# Substitutions in a minibinder against an Nmd3 N-terminal domain-containing protein

The starting design is a helical minibinder of 76 residues that rests its second and third helices against the target, an Nmd3 N-terminal domain-containing protein from Geotalea.

Target sequence: MAVSGEVNRRISVEEKGQRAGRNPQAYIQPKQDALCTICGALYHNKRWYMNDSELQKAGGDTAIQKVKCPACLMIEQGTPAAVVTLSGHYLKKHKASIMDAIRNTEAHSRAKNPLGRIMEIKQEQDEISITTTEDKLAQKLGREIHKAHSGDLRYRWGHDENFVRVFWNRD

Starting design: DILRRIYDKMIEVLENDLSEEVLDELEDLIIDGDSEIRYLMALINDVKEFRKNDREKAREEMEKIRKIFEKFLRRQ

Computed backbone of the complex, before any changes:
Amino acid sequence: MAVSGEVNRRISVEEKGQRAGRNPQAYIQPKQDALCTICGALYHNKRWYMNDSELQKAGGDTAIQKVKCPACLMIEQGTPAAVVTLSGHYLKKHKASIMDAIRNTEAHSRAKNPLGRIMEIKQEQDEISITTTEDKLAQKLGREIHKAHSGDLRYRWGHDENFVRVFWNRD
Amino acid sequence: DILRRIYDKMIEVLENDLSEEVLDELEDLIIDGDSEIRYLMALINDVKEFRKNDREKAREEMEKIRKIFEKFLRRQ
């Protein structure tokens, strides 16, 4: 059972789902320098940046192409790649600290990759639900909260190859 | 290079009896890797769950993960 082609196929099916949903080619990239008119991310040398000095250079006068970056497009369309669900009674007394961890994690992630964004945060008494544009950010959110606040962390990849669910709970 | 570091860390996990600290280090490496390997996070989390009540099962599962990743490395 363990190491047959069928075992590899089952792992590969999950792996294929992840690869298809995470294929960089799924992001349609500009063919020239471009500026996102929504969030200000700059596309230059085949990479997106959130650097104010690069923005000022590109925002000069002329020919820079104005676009909507992939992350802003996902946000507009409401098509998340992942959701993080934080739950449990611990949340009520520690919400401010947990919200700080969420925002700090996004800020660090955006510095390295402007396309990794929080799309929506829904807060309730015993639950916080966070949608993101990339699975990496969702997984980092779960990890950082678990590091700071312990609790139980779980990951689930759905049949939809473009979506991952991260669950954290502490009572 | 990152892939080799991940493999070496998997070996370290097995050599250190599935230490939580070494498992956390492995997860740190995996999450910063390419999207095609991040599904391993779910598998490692399963190992951590098994470790709580069935160390032998946890070790078996970790060895399976190592073998799968070894095959992945050879295709690179």

The binder's helix 2 presents acidic side chains and an isoleucine to a target helix bearing Lys140, Arg143 and Lys147. Helix 3 reaches from the target's Asp135 across to a strand carrying Tyr155 and Trp157. All structures here are computed, and every statement about binding is a prediction drawn from a modeled interface, with nothing measured.

## The face of helix 3

The first mutant carries R38Y. The binder's Arg38 forms a salt bridge with the target's Asp135 and lies against Lys136 and Gln139. The mutant is predicted to bind much more weakly than the starting design, and it has no reliable placement on the target. Tyrosine is neutral, so the lost charge pairing is a likely cause.

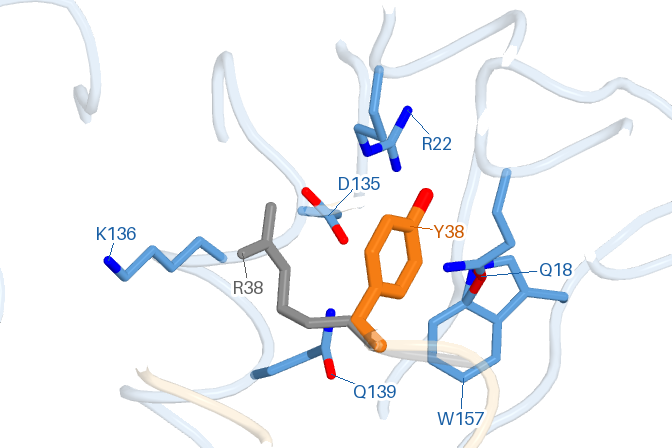
R38Y laid onto the earlier pose near Asp135, Lys136 and Gln139, with the old side chain gray, the new one orange and target residues blue. In every panel, a dashed line is a polar contact in that particular model; the description keeps to bonds found in a majority of the models.

A42L enlarges an alanine that sits against the target's Tyr155 and Trp157. Predicted binding is reduced, and the complex cannot be modeled with confidence. Leucine often suits aromatic neighbors, but the helix may lie too close to these rings to admit it.

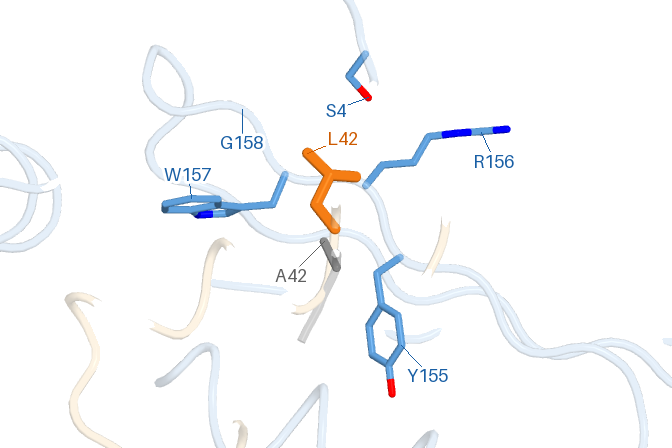
A42L beside the target's Tyr155 and Trp157.

E36F replaces a glutamate that makes no lasting contact with the target. Predicted binding drops sharply, leaving no dependable pose. The contacts do not explain this, though an exposed aromatic ring or the loss of negative charge could be unfavorable.

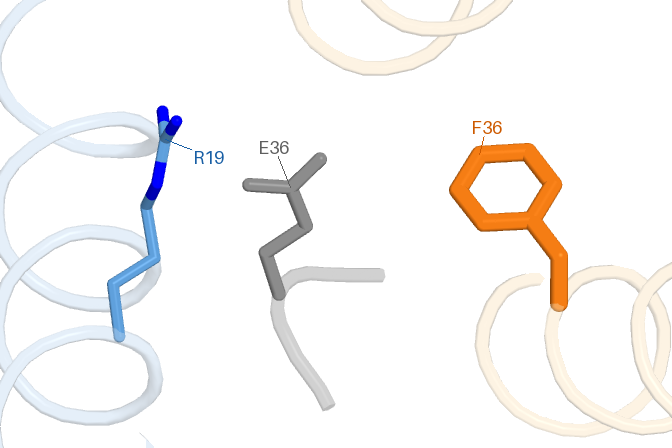
E36F laid onto the earlier pose, with the target's Arg19.

## Helix 2 and the target's basic helix

The binder's Ile31 nestles against the target's Gln139 and Lys140. With I31Q, the design is predicted to bind far more weakly, and its position becomes uncertain. Long polar side chains such as these target residues have carbon-rich stems, which probably favor a hydrophobic partner over an amide.

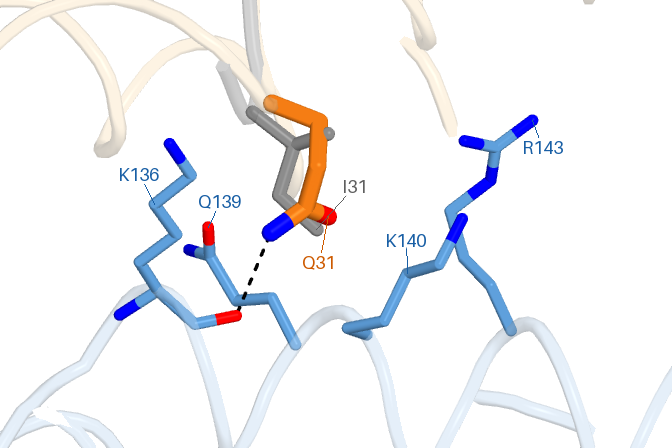
I31Q among the target's Lys136, Gln139, Lys140 and Arg143.

I31V shortens that same isoleucine by one carbon where it meets Gln139 and Lys140. Predicted binding is reduced, though less than with glutamine, and again no trustworthy pose emerges. Together, the mutants suggest that the position needs both hydrophobic character and the reach of isoleucine.

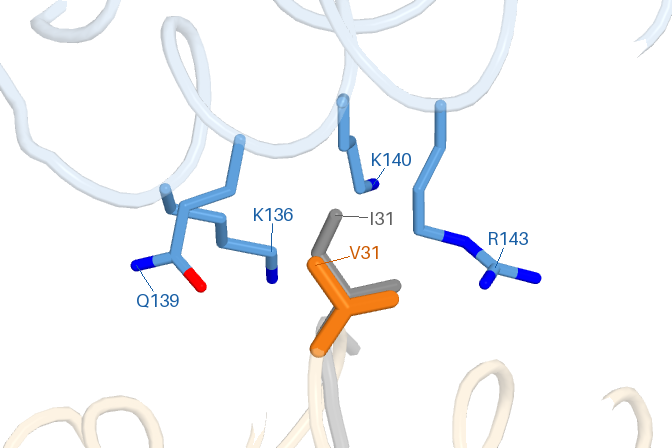
I31V with the target's Gln139, Lys140 and Arg143.

D28E lengthens an aspartate that forms salt bridges with the target's Arg143 and Lys147. Predicted binding is essentially unchanged, so the starting design remains the running best. Glu28 keeps both bridges and also leans on Arg143. As the pose shifts, the binder's Arg75 pairs with the target's Glu15, while its Ala42 loses touch with Trp157. Either acid seems able to serve here.

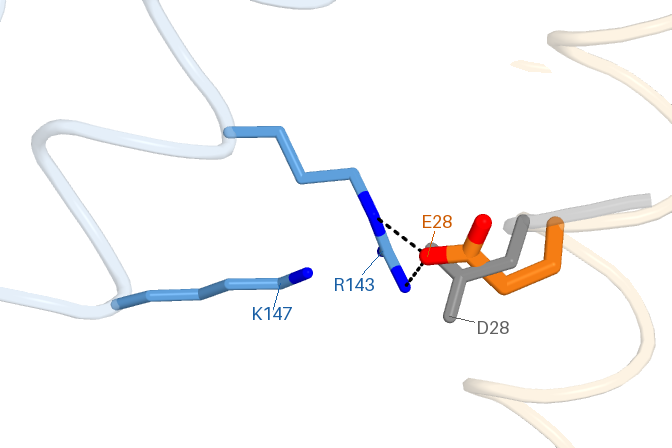
D28E facing the target's Arg143 and Lys147.

## Around the target's Gln139, Arg143 and Tyr155

M41Y replaces a methionine lying against the target's Arg143 and Tyr155. This mutant is predicted to bind much more weakly, with no well-defined docking position. A rigid, hydroxyl-bearing ring may be too bulky for the space between the target's helix and strand.

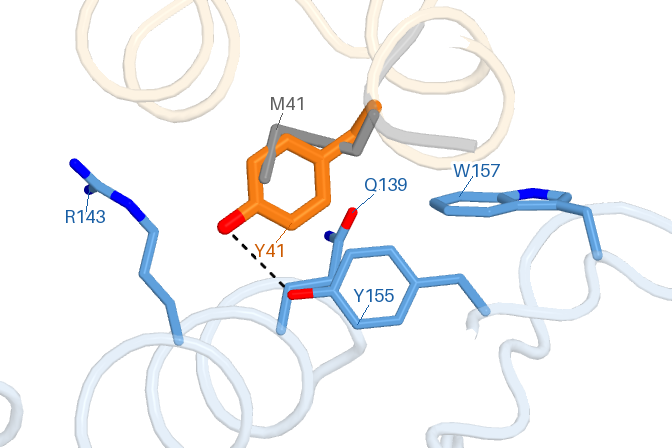
M41Y amid the target's Gln139, Arg143, Tyr155 and Trp157.

R38F returns to the arginine that pairs with the target's Asp135 and rests on Lys136 and Gln139. Predicted binding falls steeply, and the modeled placement is unreliable. Phenylalanine fares like tyrosine, so the hydroxyl is unlikely to be the problem. Both rings lack arginine's charge and flexibility.

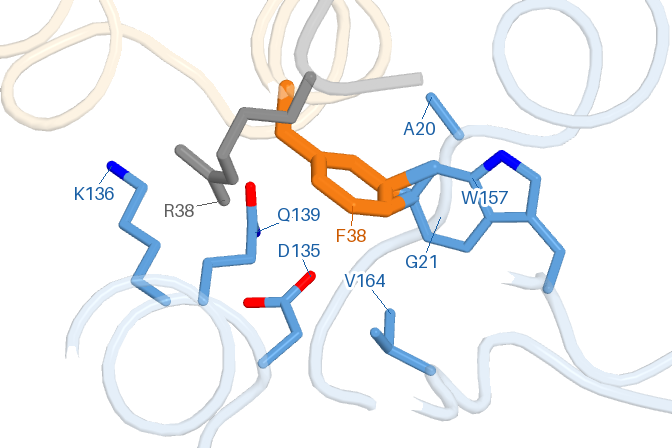
R38F near the target's Asp135, Lys136, Gln139 and Trp157.

D24Y alters an aspartate that engages the target's Arg143 through a salt bridge and a hydrogen bond involving the backbone. Predicted binding stays about level, and the substitution is not kept. In a shifted pose, Tyr24 lies against Arg143 instead. Aromatic rings associate well with arginine, which may offset the lost polar contacts.

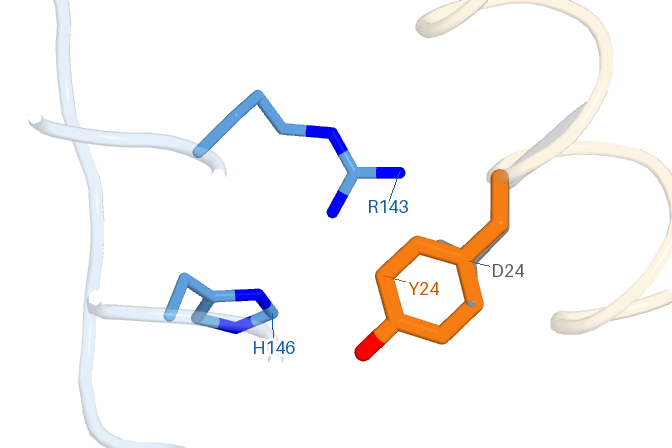
D24Y by the target's Arg143 and His146, with the old binder laid onto the new pose.

A42S adds a hydroxyl to the alanine that touches the target's Tyr155 and Trp157. The mutant is predicted to bind more tightly and becomes the running best. Ser42 contacts Tyr155 but not Trp157, and the binder shifts so that its Asn45 rests on the target's Arg154. No hydrogen bond from the serine to the target appears, so the gain may come from this reseating. Set beside A42L, the result suggests that the side chain should stay small.

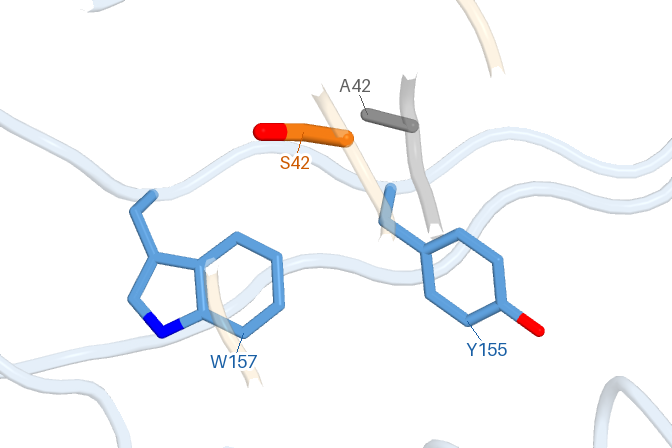
A42S against the target's Tyr155 and Trp157.

## Charged side chains of helices 2 and 4

With Ser42 in place, D28Q neutralizes the aspartate that bridges to the target's Arg143 and Lys147. Predicted binding is greatly reduced, and no convincing arrangement of the complex is found. Glutamine is about the size of glutamate, which is tolerated in the starting design, so the missing negative charge is the likely reason.

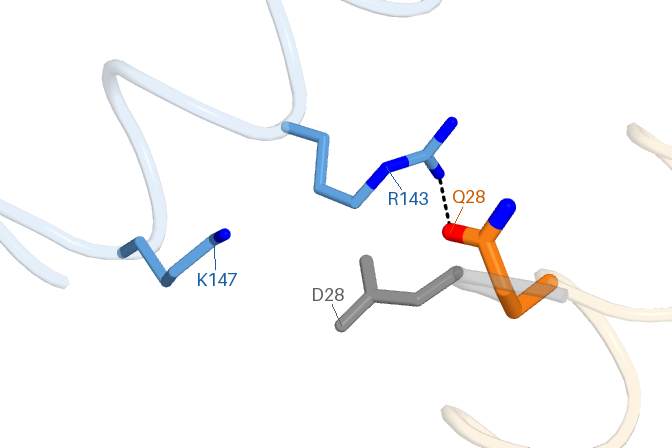
D28Q with the target's Arg143 and Lys147.

R75T changes a helix 4 arginine that has no persistent contact with the target in the running best. The mutant is predicted to bind more weakly. The pose moves, and Thr75 also makes no lasting contact, so direct interactions offer no explanation. Threonine's lower preference for helices might contribute.

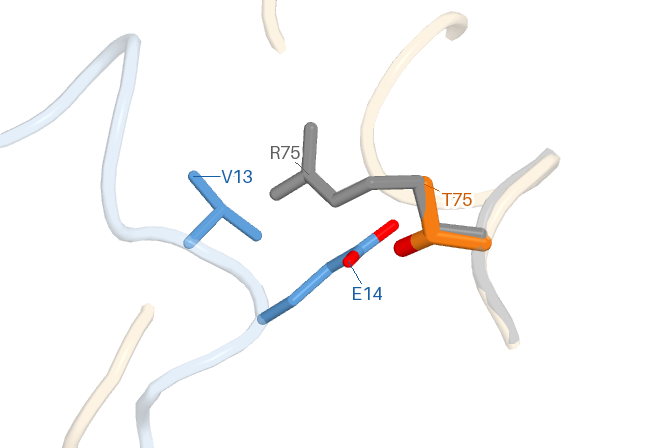
R75T near the target's Val13 and Glu14, with the old binder laid onto the new pose.

E27A trims away a glutamate that forms a salt bridge with the target's Arg143. A large loss of predicted binding follows, and the binder's placement is in doubt. Alanine suits a helix well, which points to the lost charge and reach as the cause. Other acids near Arg143 apparently cannot compensate.

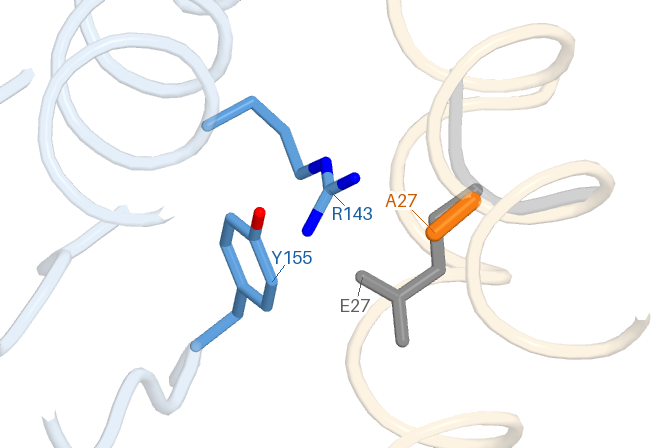
E27A laid onto the earlier pose, with the target's Arg143 and Tyr155.

D32E extends an aspartate that pairs with the target's Lys140 in the starting design, but with Lys136 in the running best. Predicted binding is improved, and Glu32 is carried forward with Ser42. After a shift in pose, the glutamate forms salt bridges with both lysines. Its extra methylene probably lets it span partners that aspartate reaches only separately.

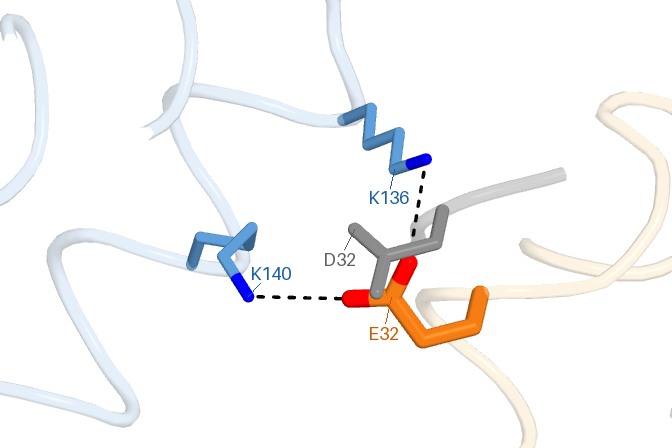
D32E with the target's Lys136 and Lys140.

## Helix 3 along the target's strand

N45F replaces an asparagine that now lies against the target's Arg154. The mutant is predicted to bind far more weakly, and its pose cannot be trusted. A strand edge exposes backbone groups that favor hydrogen-bonding partners. Phenylalanine cannot supply such a bond and may also crowd the strand.

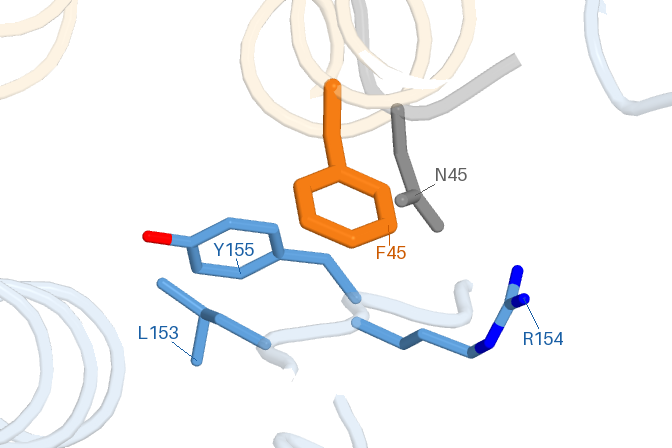
N45F alongside the target's Leu153, Arg154 and Tyr155.

M41L changes the methionine whose contact in the running best is the target's Tyr155. This mutant is predicted to bind more tightly, so Leu41 joins Ser42 and Glu32. The leucine fits against the target's Gln139, Tyr155 and Trp157, and the adjusted pose lets the binder's Glu27 hydrogen-bond to Tyr155. A compact, branched side chain seems to fill this space better than either methionine or the larger tyrosine.

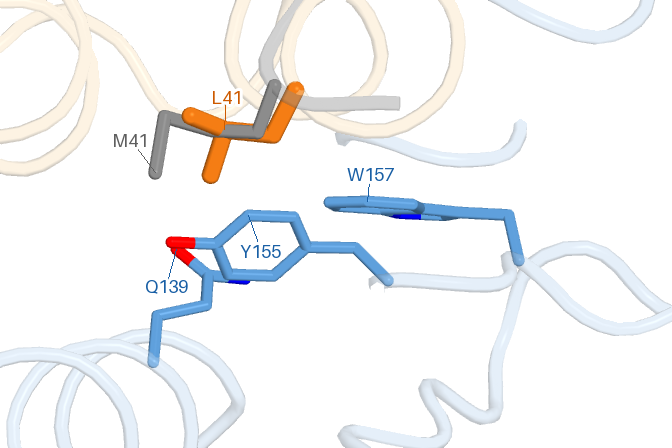
M41L among the target's Gln139, Tyr155 and Trp157.

N45S shortens the asparagine, which in the running best rests on the target's Arg154 and hydrogen-bonds to the backbone of Tyr155. Predicted binding is reduced. Ser45 preserves both interactions, but the pose changes: the binder's Asp24 loses its backbone hydrogen bond with the target's Arg143, and Glu27 loses its salt bridge to that residue. Reaching the strand with a shorter side chain may pull helix 2 out of position.

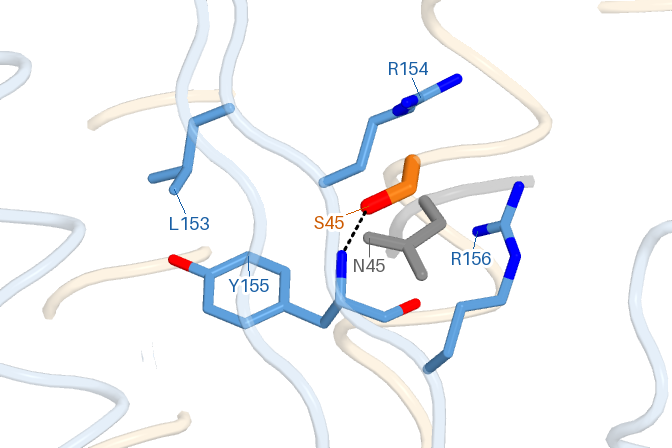
N45S beside the target's Arg154 and Tyr155.

## What this target wants from a binder

The best design overall combines D32E, M41L and A42S. It has a confidently modeled interface and is predicted to bind much more tightly than the starting design.

Final design: DILRRIYDKMIEVLENDLSEEVLDELEDLIIEGDSEIRYLLSLINDVKEFRKNDREKAREEMEKIRKIFEKFLRRQ

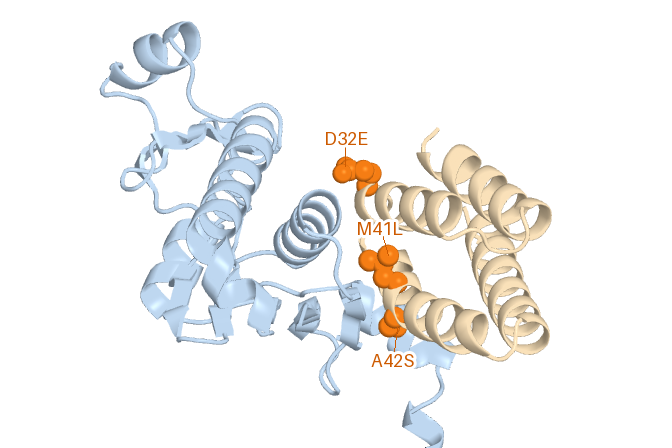
The whole final complex, with the target pale blue, the binder pale orange and the side chains that differ from the start shown as orange spheres.

On helix 2, the predictions favor acids facing the target's basic residues. Position 27 wants glutamate for Arg143, position 28 takes either acid for Arg143 and Lys147, and position 32 prefers glutamate, which reaches both Lys136 and Lys140. Position 24 is more forgiving, accepting aspartate or tyrosine. Among these charges, isoleucine at 31 supplies hydrophobic contact with the target's Gln139, Lys140 and Arg143.

On helix 3, they favor arginine at 38 for the target's Asp135, leucine at 41 against Tyr155 and Trp157, a small serine at 42, and asparagine at 45 to bond with the strand's backbone. The binder's Tyr39 also touches the target's Gly17 and Trp157, and its Glu49 pairs with Arg154, although neither position is varied here.

The predictions argue against removing the charge at binder positions 27 or 28, shortening the side chain at 31 or 45, making 31 polar, and putting leucine at 42. They also disfavor the aromatic rings tried at 36, 38, 41 and 45. Even side chains without a lasting target contact, such as the binder's Glu36 and Arg75, are not necessarily free to change.